# Designing a nanobody against shikimate kinase AroL

The target is shikimate kinase AroL from Fundidesulfovibrio.

Target sequence: MAVSPDKNIYLVGPRACGKTTIGRKLAQALGRPFMDLDEEFVETTGRTIADVVETEGWEGFRELETAVLAAVAETPGNVVATGGGVVLKARNRELLGGGVVVYLQADPDKVVARLMAELMPEQRPALTDLSLEDEVRKTVLEREPYYMAVAQLVAPDAPLEELTARLTQELTNWQE

Starting nanobody, numbered sequentially along the chain: EVQLVESGGGLVQAGGSLRLSCVASGITFSYPRMAWYRQPPGNERDWVATILNHFPFYADSVKGRFTVSRDNAKNTLYLQMNSLEPEDTATYYCWDSGDRIWGQGTLVTVSS

The two are predicted to dock like this:
């Protein structure tokens, strides 16, 4: 049975794990609207994330992120790409639990490759490649328990088309 | 045609209150996000408040003084403005993010 149209489908996972790209394709395949929580934050608060962090710190950003997520949770039927740190707050994990949570696992090497593909060649300092990989690995390890705690479907890192097809099948044949 | 019509602006002394209304016609007021913006004289349009479903969000400059609310049965968005200061002087605009349209604006002048 398909996921209830009254439930949101949330994609969680580290930065650059493909949540937005996979989310858009999954939404199209399921006939659902797509929402990106970071974009929704900007549209709803009239402020960029950078501005909020600069003026109110990370704590201020996390409080607003929770408020926006609470509002989004009341808007049914979306596929929602979330920020990589959304799972850190206990209230957010509770809100996500009202929908179906898909954890998109990230292979650190593939995440680095995706980030490097987006950079201009002269913007790739040699030393930052190792630093970036270490930073990605540290973030994944620190957050993994939180992603696993909310996840109802865990998707291994895989090519985009294969992953989208598998997730579509799982969510179309969903057992509550 | 879809239209947003603001009303309730006027001249008020500092410390006073006003309630702005924005009535939507030709659309369903079921879009999840509606907002208030304001444009001080000679300045850019600034965000004031948003309501997403029933959750309000406010700019720091108005938090605790302004309250946004909506009545879907009347297709109306409200902005209750209390403890007004001269810096609140602006033309206030209603924004419908669903249809991406602005109202015509209503002028609020706060005298010191």
């Amino acid at each position: 049975m398909a996921v209830s149209p009254d439930k949101n489908i949330y994609l969680v996972g580290p930065r650059a794990c493909g949540k937005t790209t996979i989310g858009r394709k999954l939404a199209q395949a399921l006939g659902r609207p797509f929402m990106d929580l970071d974009e929704e934050f900007v549209e709803t608060t009239g402020r960029t994330i950078a501005d909020v962090v600069e003026t109110e710190g990370w704590e201020g950003f996390r409080e607003l992120e929770t408020a926006v997520l609470a509002a989004v949770a009341e808007t049914p039927g979306n596929v929602v790409a979330t920020g990589g740190g959304v799972v850190l707050k206990a209230r957010n994990r509770e809100l996500l639990g009202g929908g179906v949570v898909v954890y998109l696992q990230a292979d650190p090497d593939k995440v680095v490759a995706r980030l490097m593909a987006e950079l201009m060649p002269e913007q790739r300092p040699a030393l930052t490649d190792l630093s970036l990989e270490d930073e990605v690995r540290k973030t994944v390890l620190e957050r993994e328990p939180y992603y696993m705690a909310v996840a109802q479907l865990v998707a291994p890192d895989a090519p985009l088309e294969e992953l989208t097809a598998r997730l579509t099948q799982e969510l179309t044949n969903w057992q509550e | 045609e879809v239209q947003l019509v603001e009303s309730g602006g006027g001249l008020v002394q500092a410390g006073g209150s006003l309630r702005l209304s924005c009535v939507a016609s030709g659309i369903t007021f079921s879009y999840p996000r509606m907002a208030w913006y304001r444009q001080p004289p000679g300045n850019e349009r600034d965000w004031v408040a948003t309501i997403l479903n029933h959750f309000p969000f406010y700019a720091d400059s108005v938090k605790g003084r302004f309250t946004v609310s909506r009545d879907n049965a009347k297709n109306t968005l409200y902005l209750q403005m209390n403890s007004l200061e001269p810096e609140d002087t602006a033309t206030y605009y209603c924004w419908d993010s669903g249809d991406r349209i602005w109202g015509q604006g209503t002028l609020v002048t706060v005298s010191s």

Every structure and effect described here comes from computational prediction, not from measurement.

## The binder's CDR loops

What happens when Arg33Leu in CDR1 joins Asn53Trp and Phe57Asn in CDR2?

Prediction: The variant is disfavored by the calculation. It trades two polar side chains for hydrophobic ones and an aromatic ring for an amide. Neither it nor the start docks reliably, so contacts cannot explain the difference. The start remains the current lead.

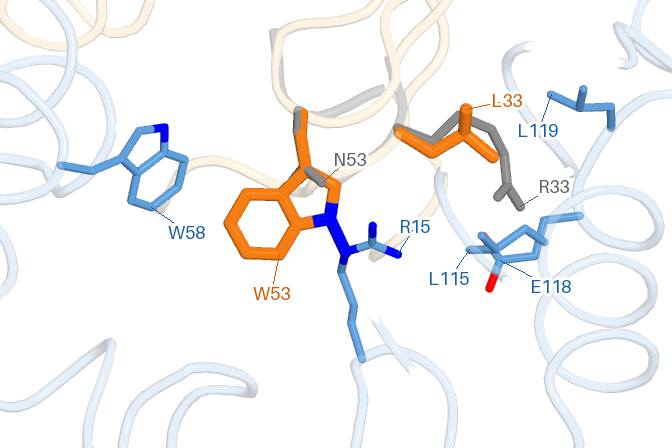
Arg33Leu and Asn53Trp, with the old binder overlaid on the new pose, show old side chains in gray, new ones in orange, and target Arg15, Trp58, Leu115, Glu118 and Leu119 in blue. The close-ups each come from a single predicted structure, whose polar contacts are dashed; only those that persist from model to model count as bonds in the text.

What happens when Pro32Tyr in CDR1 joins His54Ser and Phe55Tyr in CDR2?

Prediction: The modelled interface improves, and this variant becomes the current lead. A defined pose emerges, with Tyr32 lying against target Met35, Glu40 and Thr75 and hydrogen bonding to that glutamate. Ser54 forms hydrogen bonds to target Glu74, including through the backbone, while Tyr55 covers target Ala70, Ala71 and Glu74. Hydrogen bond donors and broad rings plausibly suit this mix of acidic and small nonpolar residues, but no single change can take the credit.

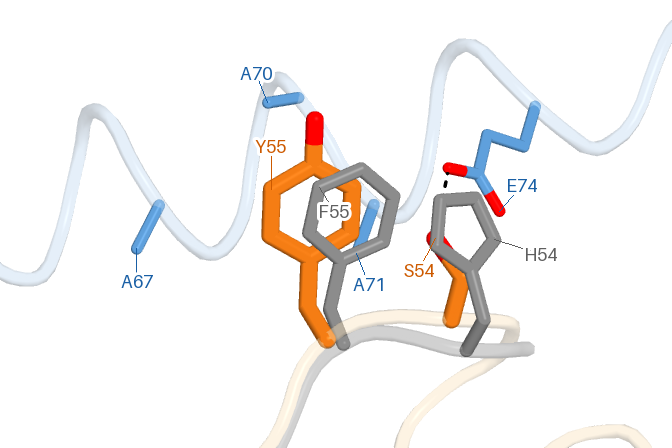
Phe55Tyr and His54Ser appear with target Ala67, Ala70, Ala71 and Glu74.

How does Ser97Lys in CDR3 fare?

Prediction: Predicted affinity is much lower. Ser97 has no consistent target contact, and with lysine the binder cannot be placed reliably. The long, positive side chain may disturb nearby charge pairing, though no contact shows this.

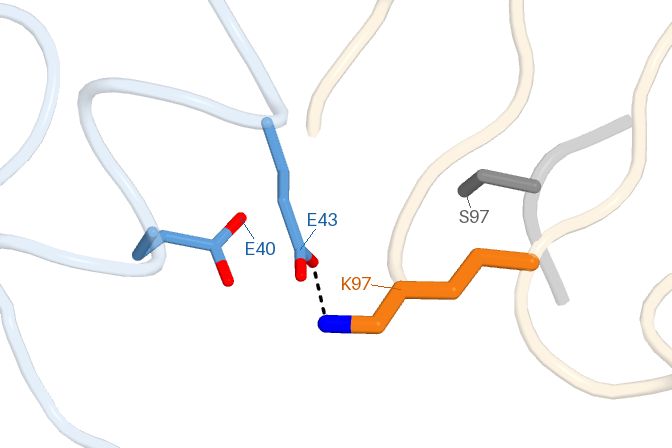
Ser97Lys is shown with target Glu40 and Glu43.

What follows from combining Arg33Ser in CDR1 with Thr50Gln and Tyr55Asp in CDR2?

Prediction: Together they are expected to hurt badly. In the current lead, Arg33 forms salt bridges with target Glu40 and Glu43, and Thr50 hydrogen bonds to the backbone of target Thr44. The variant has no dependable pose. Removing a positive charge and replacing a ring near target Glu74 with an acid probably suits this acidic surface poorly.

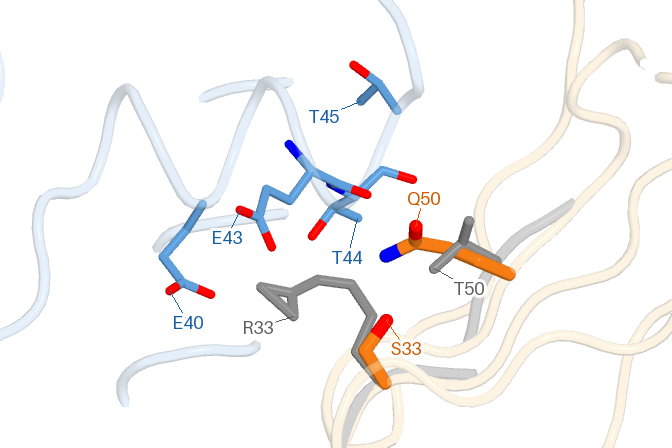
Arg33Ser and Thr50Gln are overlaid on the earlier pose beside target Glu40, Glu43, Thr44 and Thr45.

## Binder positions 52 and 32 and their neighbors

What does Leu52Val do in CDR2?

Prediction: The modelled interface deteriorates sharply. Leu52 rests against target Thr44 and Ala71, whereas valine leaves the docking uncertain. Both are hydrophobic, so the shorter, beta-branched valine may lack the reach or shape for this space.

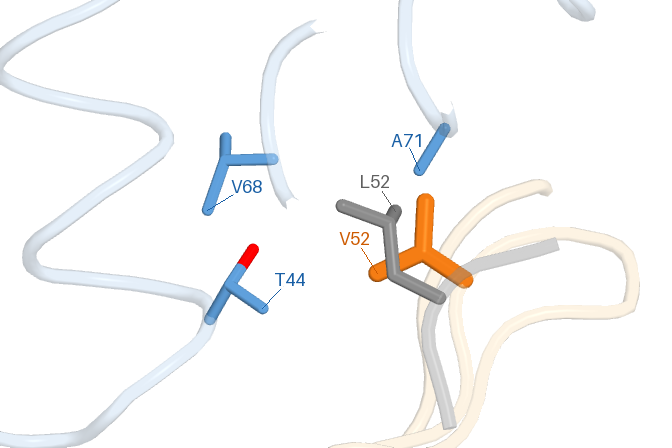
Leu52Val appears with target Thr44, Val68 and Ala71.

How does the calculation treat Tyr32Phe in CDR1?

Prediction: It is strongly disfavored. Phenylalanine keeps the ring but lacks the hydroxyl available to bond with target Glu40, and no reliable pose remains. The polar tip seems to matter in this design, although that does not prove this particular bond is essential.

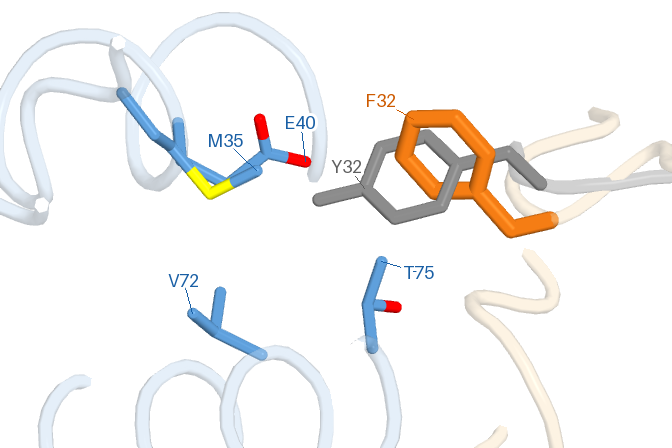
Tyr32Phe is drawn with target Met35, Glu40, Val72 and Thr75.

What is the joint effect of Leu52Lys, Tyr55Glu and Phe57Leu in CDR2?

Prediction: Predicted affinity falls steeply, and the binder's placement becomes uncertain. Two changes put charges where the current lead touches target Ala71. The third removes the ring lying on target Thr44, Ala67 and Val68. Poorer nonpolar packing is a likely cause, though the effects cannot be separated.

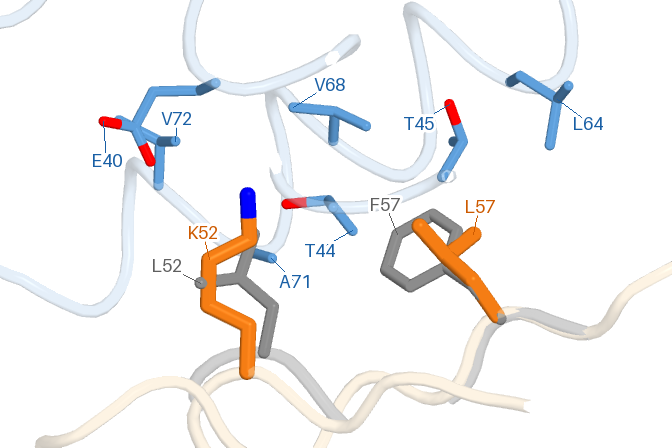
Leu52Lys and Phe57Leu are overlaid on the earlier pose with target Glu40, Thr44, Thr45, Leu64, Val68, Ala71 and Val72.

What does Leu52Phe do?

Prediction: The change is favored by the calculation and is carried forward. Phe52 keeps the contacts with target Thr44 and Ala71 and also reaches target Val72, suggesting that the ring fills the hydrophobic space more fully. Binder Tyr32 loses its packing and hydrogen bond with target Glu40, so that bond is dispensable here.

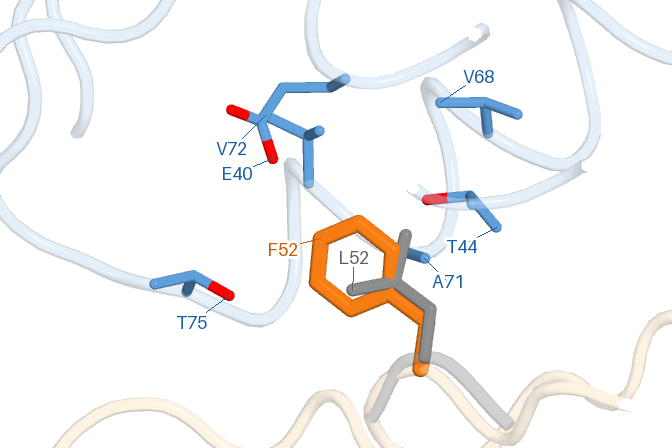
Leu52Phe is shown among target Glu40, Thr44, Val68, Ala71, Val72 and Thr75.

How do Thr50Leu, Phe52Met and Ser54Asn fare together in CDR2?

Prediction: This set is expected to hurt greatly, and it yields no trustworthy pose. Leucine lacks the hydroxyl that Thr50 offers the backbone of target Thr44. Methionine replaces a rigid ring with a flexible chain, and asparagine lengthens the residue bonded to target Glu74. Any of these could contribute.

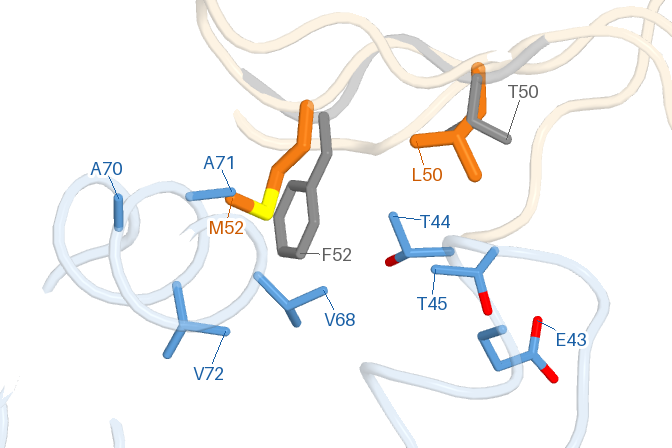
Phe52Met and Thr50Leu are overlaid on the earlier pose with target Glu43, Thr44, Thr45, Val68, Ala70, Ala71 and Val72.

## CDR3 and the binder's aromatic side chains

With Phe52 in place, what does Ser97Lys do?

Prediction: The calculation again strongly disfavors it. Ser97 only grazes target Glu43, while Lys97 presses against it and forms a salt bridge. However, binder Arg100 loses its own bridge to that glutamate, and binder Arg33 loses its packing there and its hydrogen bond to target Thr44. The lysine appears to compete for a partner that is already engaged.

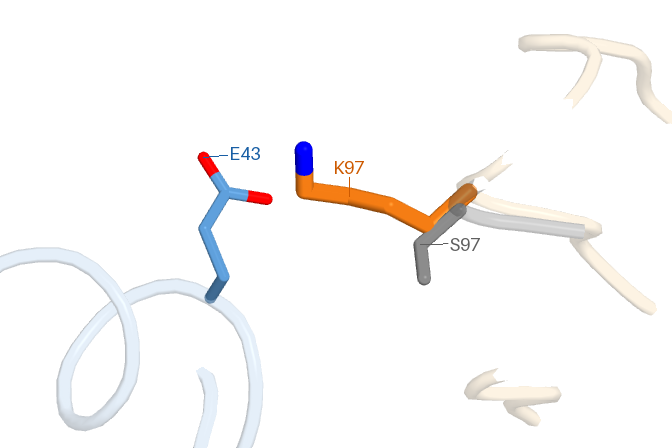
Ser97Lys appears beside target Glu43.

What comes of Tyr31His in CDR1 with Tyr55Phe and Phe57Gln in CDR2?

Prediction: The modelled interface deteriorates severely. In the current lead, Tyr31 touches target Met35, while Tyr55 and Phe57 cover the target's alanine-rich helix. The variant has no settled pose. Polar glutamine may suit that helix poorly, but its effect is not isolated.

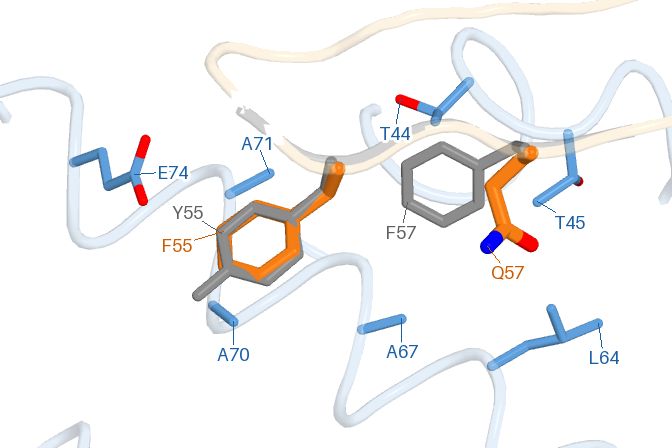
Phe57Gln and Tyr55Phe are overlaid on the earlier pose with target Thr44, Thr45, Leu64, Ala67, Ala70, Ala71 and Glu74.

What is the effect of Tyr55Pro alone?

Prediction: Predicted affinity is far lower, and the docking is unresolved. Proline removes the ring spanning target Ala70, Ala71 and Glu74 and restricts the backbone beside binder Ser54. Lost packing and an altered loop shape are both plausible causes.

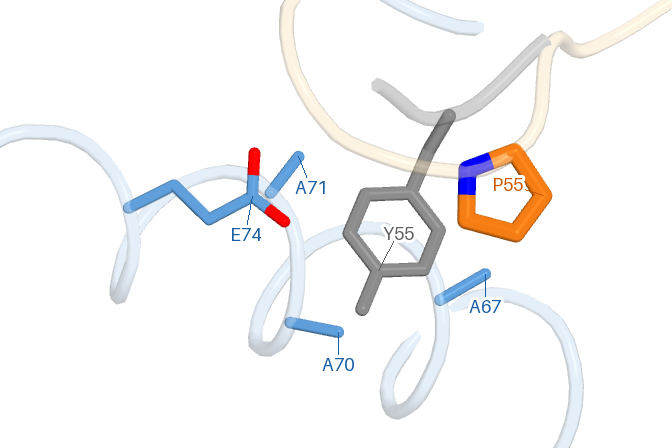
Tyr55Pro is overlaid on the earlier pose with target Ala67, Ala70, Ala71 and Glu74.

How do Phe52Tyr and Asn53Gln in CDR2 fare with Ser97Arg in CDR3?

Prediction: The combination is heavily disfavored by the calculation. Tyr52 retains the ring's packing and adds a hydrogen bond to target Glu40, Arg97 pairs with target Glu43, and binder Tyr55 gains a bond to target Glu74. Yet Gln53 lacks the bond Asn53 makes to the backbone of target Ala71, binder Ser54 loses its bonds to target Glu74, and binder Arg33 stops packing against target Glu43. The new polar contacts apparently fail to repay those they displace.

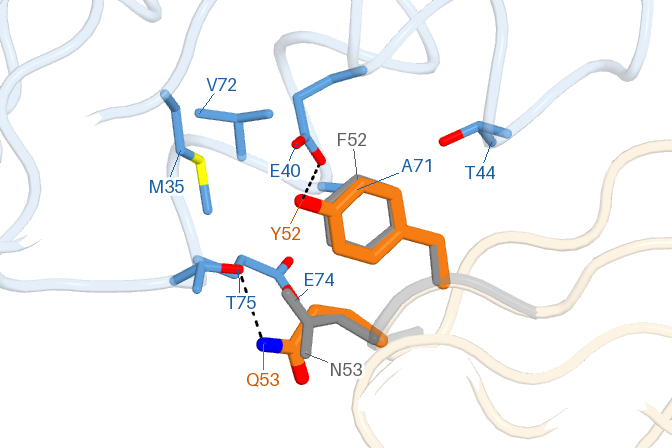
Phe52Tyr and Asn53Gln appear with target Met35, Glu40, Thr44, Ala71, Val72, Glu74 and Thr75.

What does Phe52Trp do?

Prediction: It is expected to hurt. Trp52 keeps phenylalanine's partners and extends to target Met35 and Glu40, but binder Ser54 loses its backbone hydrogen bond to target Glu74. The larger ring may nudge CDR2 out of position.

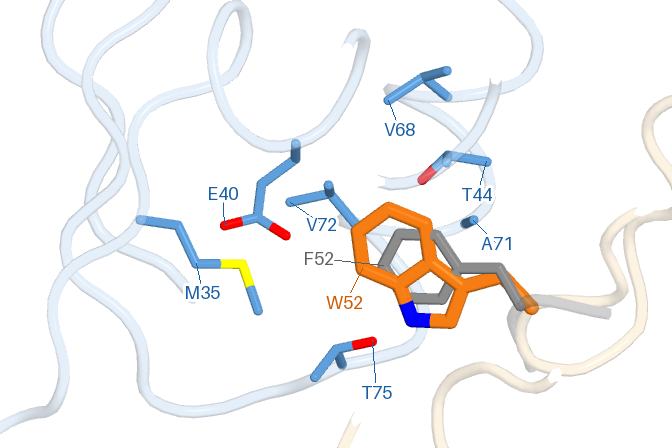
Phe52Trp is drawn among target Met35, Glu40, Thr44, Val68, Ala71, Val72 and Thr75.

## Charges around the interface

What follows from Arg33Lys, Ser54Arg and Arg100Asn, one in each CDR?

Prediction: Predicted affinity is about the same, and the current lead stays. Lys33 forms salt bridges with target Glu40 and Glu43, while Asn100 gives up arginine's bridge to the latter. Arg54 replaces serine's hydrogen bonds to target Glu74 with a salt bridge. Binder Tyr55 also gains a bond to target Glu74, and binder Trp95 meets target Glu43. Gains and losses seem to balance.

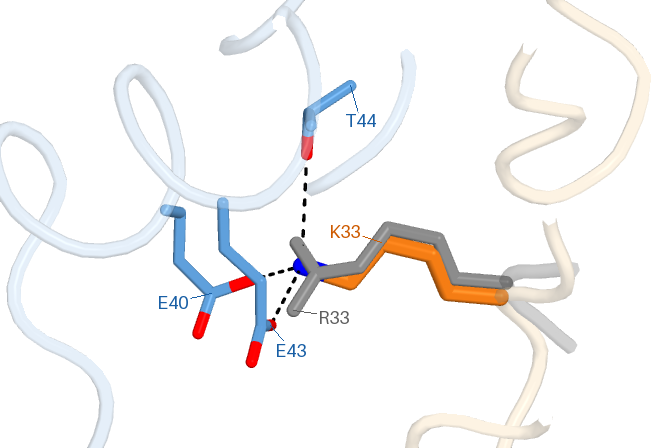
Arg33Lys is shown with target Glu40, Glu43 and Thr44.

How does Gly98Asp in CDR3 fare?

Prediction: It is expected to help, and it joins the current lead. Neither glycine nor aspartate touches the target consistently, so contacts do not explain the gain. Replacing flexible glycine might steady the loop.

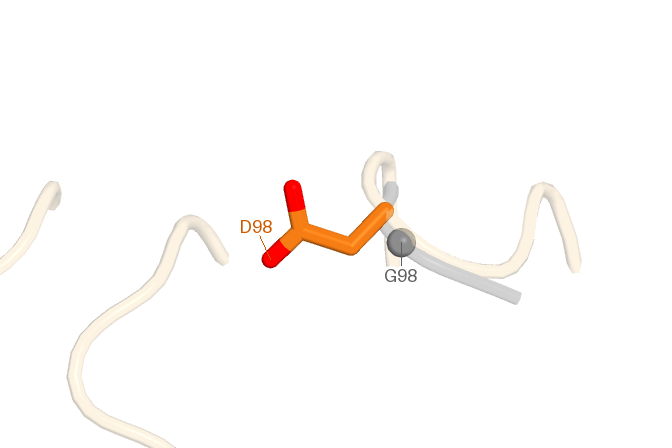
Gly98Asp is shown with no target residue close enough to draw.

## The whole interface

The best design carries Pro32Tyr, Leu52Phe, His54Ser, Phe55Tyr and Gly98Asp. The calculation strongly favors it over the start and places it on the target with confidence.

Final sequence: EVQLVESGGGLVQAGGSLRLSCVASGITFSYYRMAWYRQPPGNERDWVATIFNSYPFYADSVKGRFTVSRDNAKNTLYLQMNSLEPEDTATYYCWDSDDRIWGQGTLVTVSS

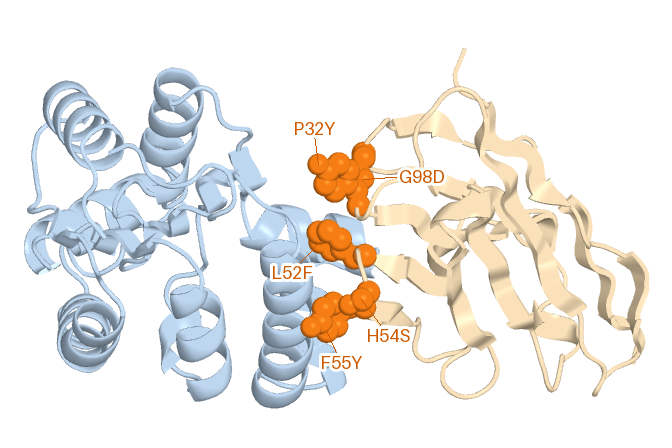
The final complex shows the target in pale blue and the binder in pale orange, with side chains that differ from the start as orange spheres.

The predictions favor an aromatic CDR2 against the target's helical surface: Phe52 on target Thr44, Ala71 and Val72, Tyr55 on target Ala70, Ala71 and Glu74, and Phe57 on target Thr44, Ala67 and Val68. Size appears to matter at binder position 52, where phenylalanine is preferred to valine, leucine and tryptophan.

Short polar side chains supply hydrogen bonds around these rings: Thr50 to the backbone of target Thr44, Asn53 to target Ala71 and Thr75, and Ser54 to target Glu74. Positive side chains meet target Glu40 and Glu43, here binder Arg33 and Arg100, although a combination containing Lys33 does comparably. The calculation also favors binder Tyr32, which ends up against target Thr75, and binder Asp98, which has no steady contact. In the framework, binder Trp47 rests on target Thr45, Gly46 and Arg47, while binder Asp60 sits near target Glu56, a possible repulsion left untested.

The predictions argue against lysine at binder position 97 and proline at 55 and, less directly, against charges replacing the CDR2 rings. They also caution against adding contacts at the expense of the existing interactions with target Glu43 and Glu74.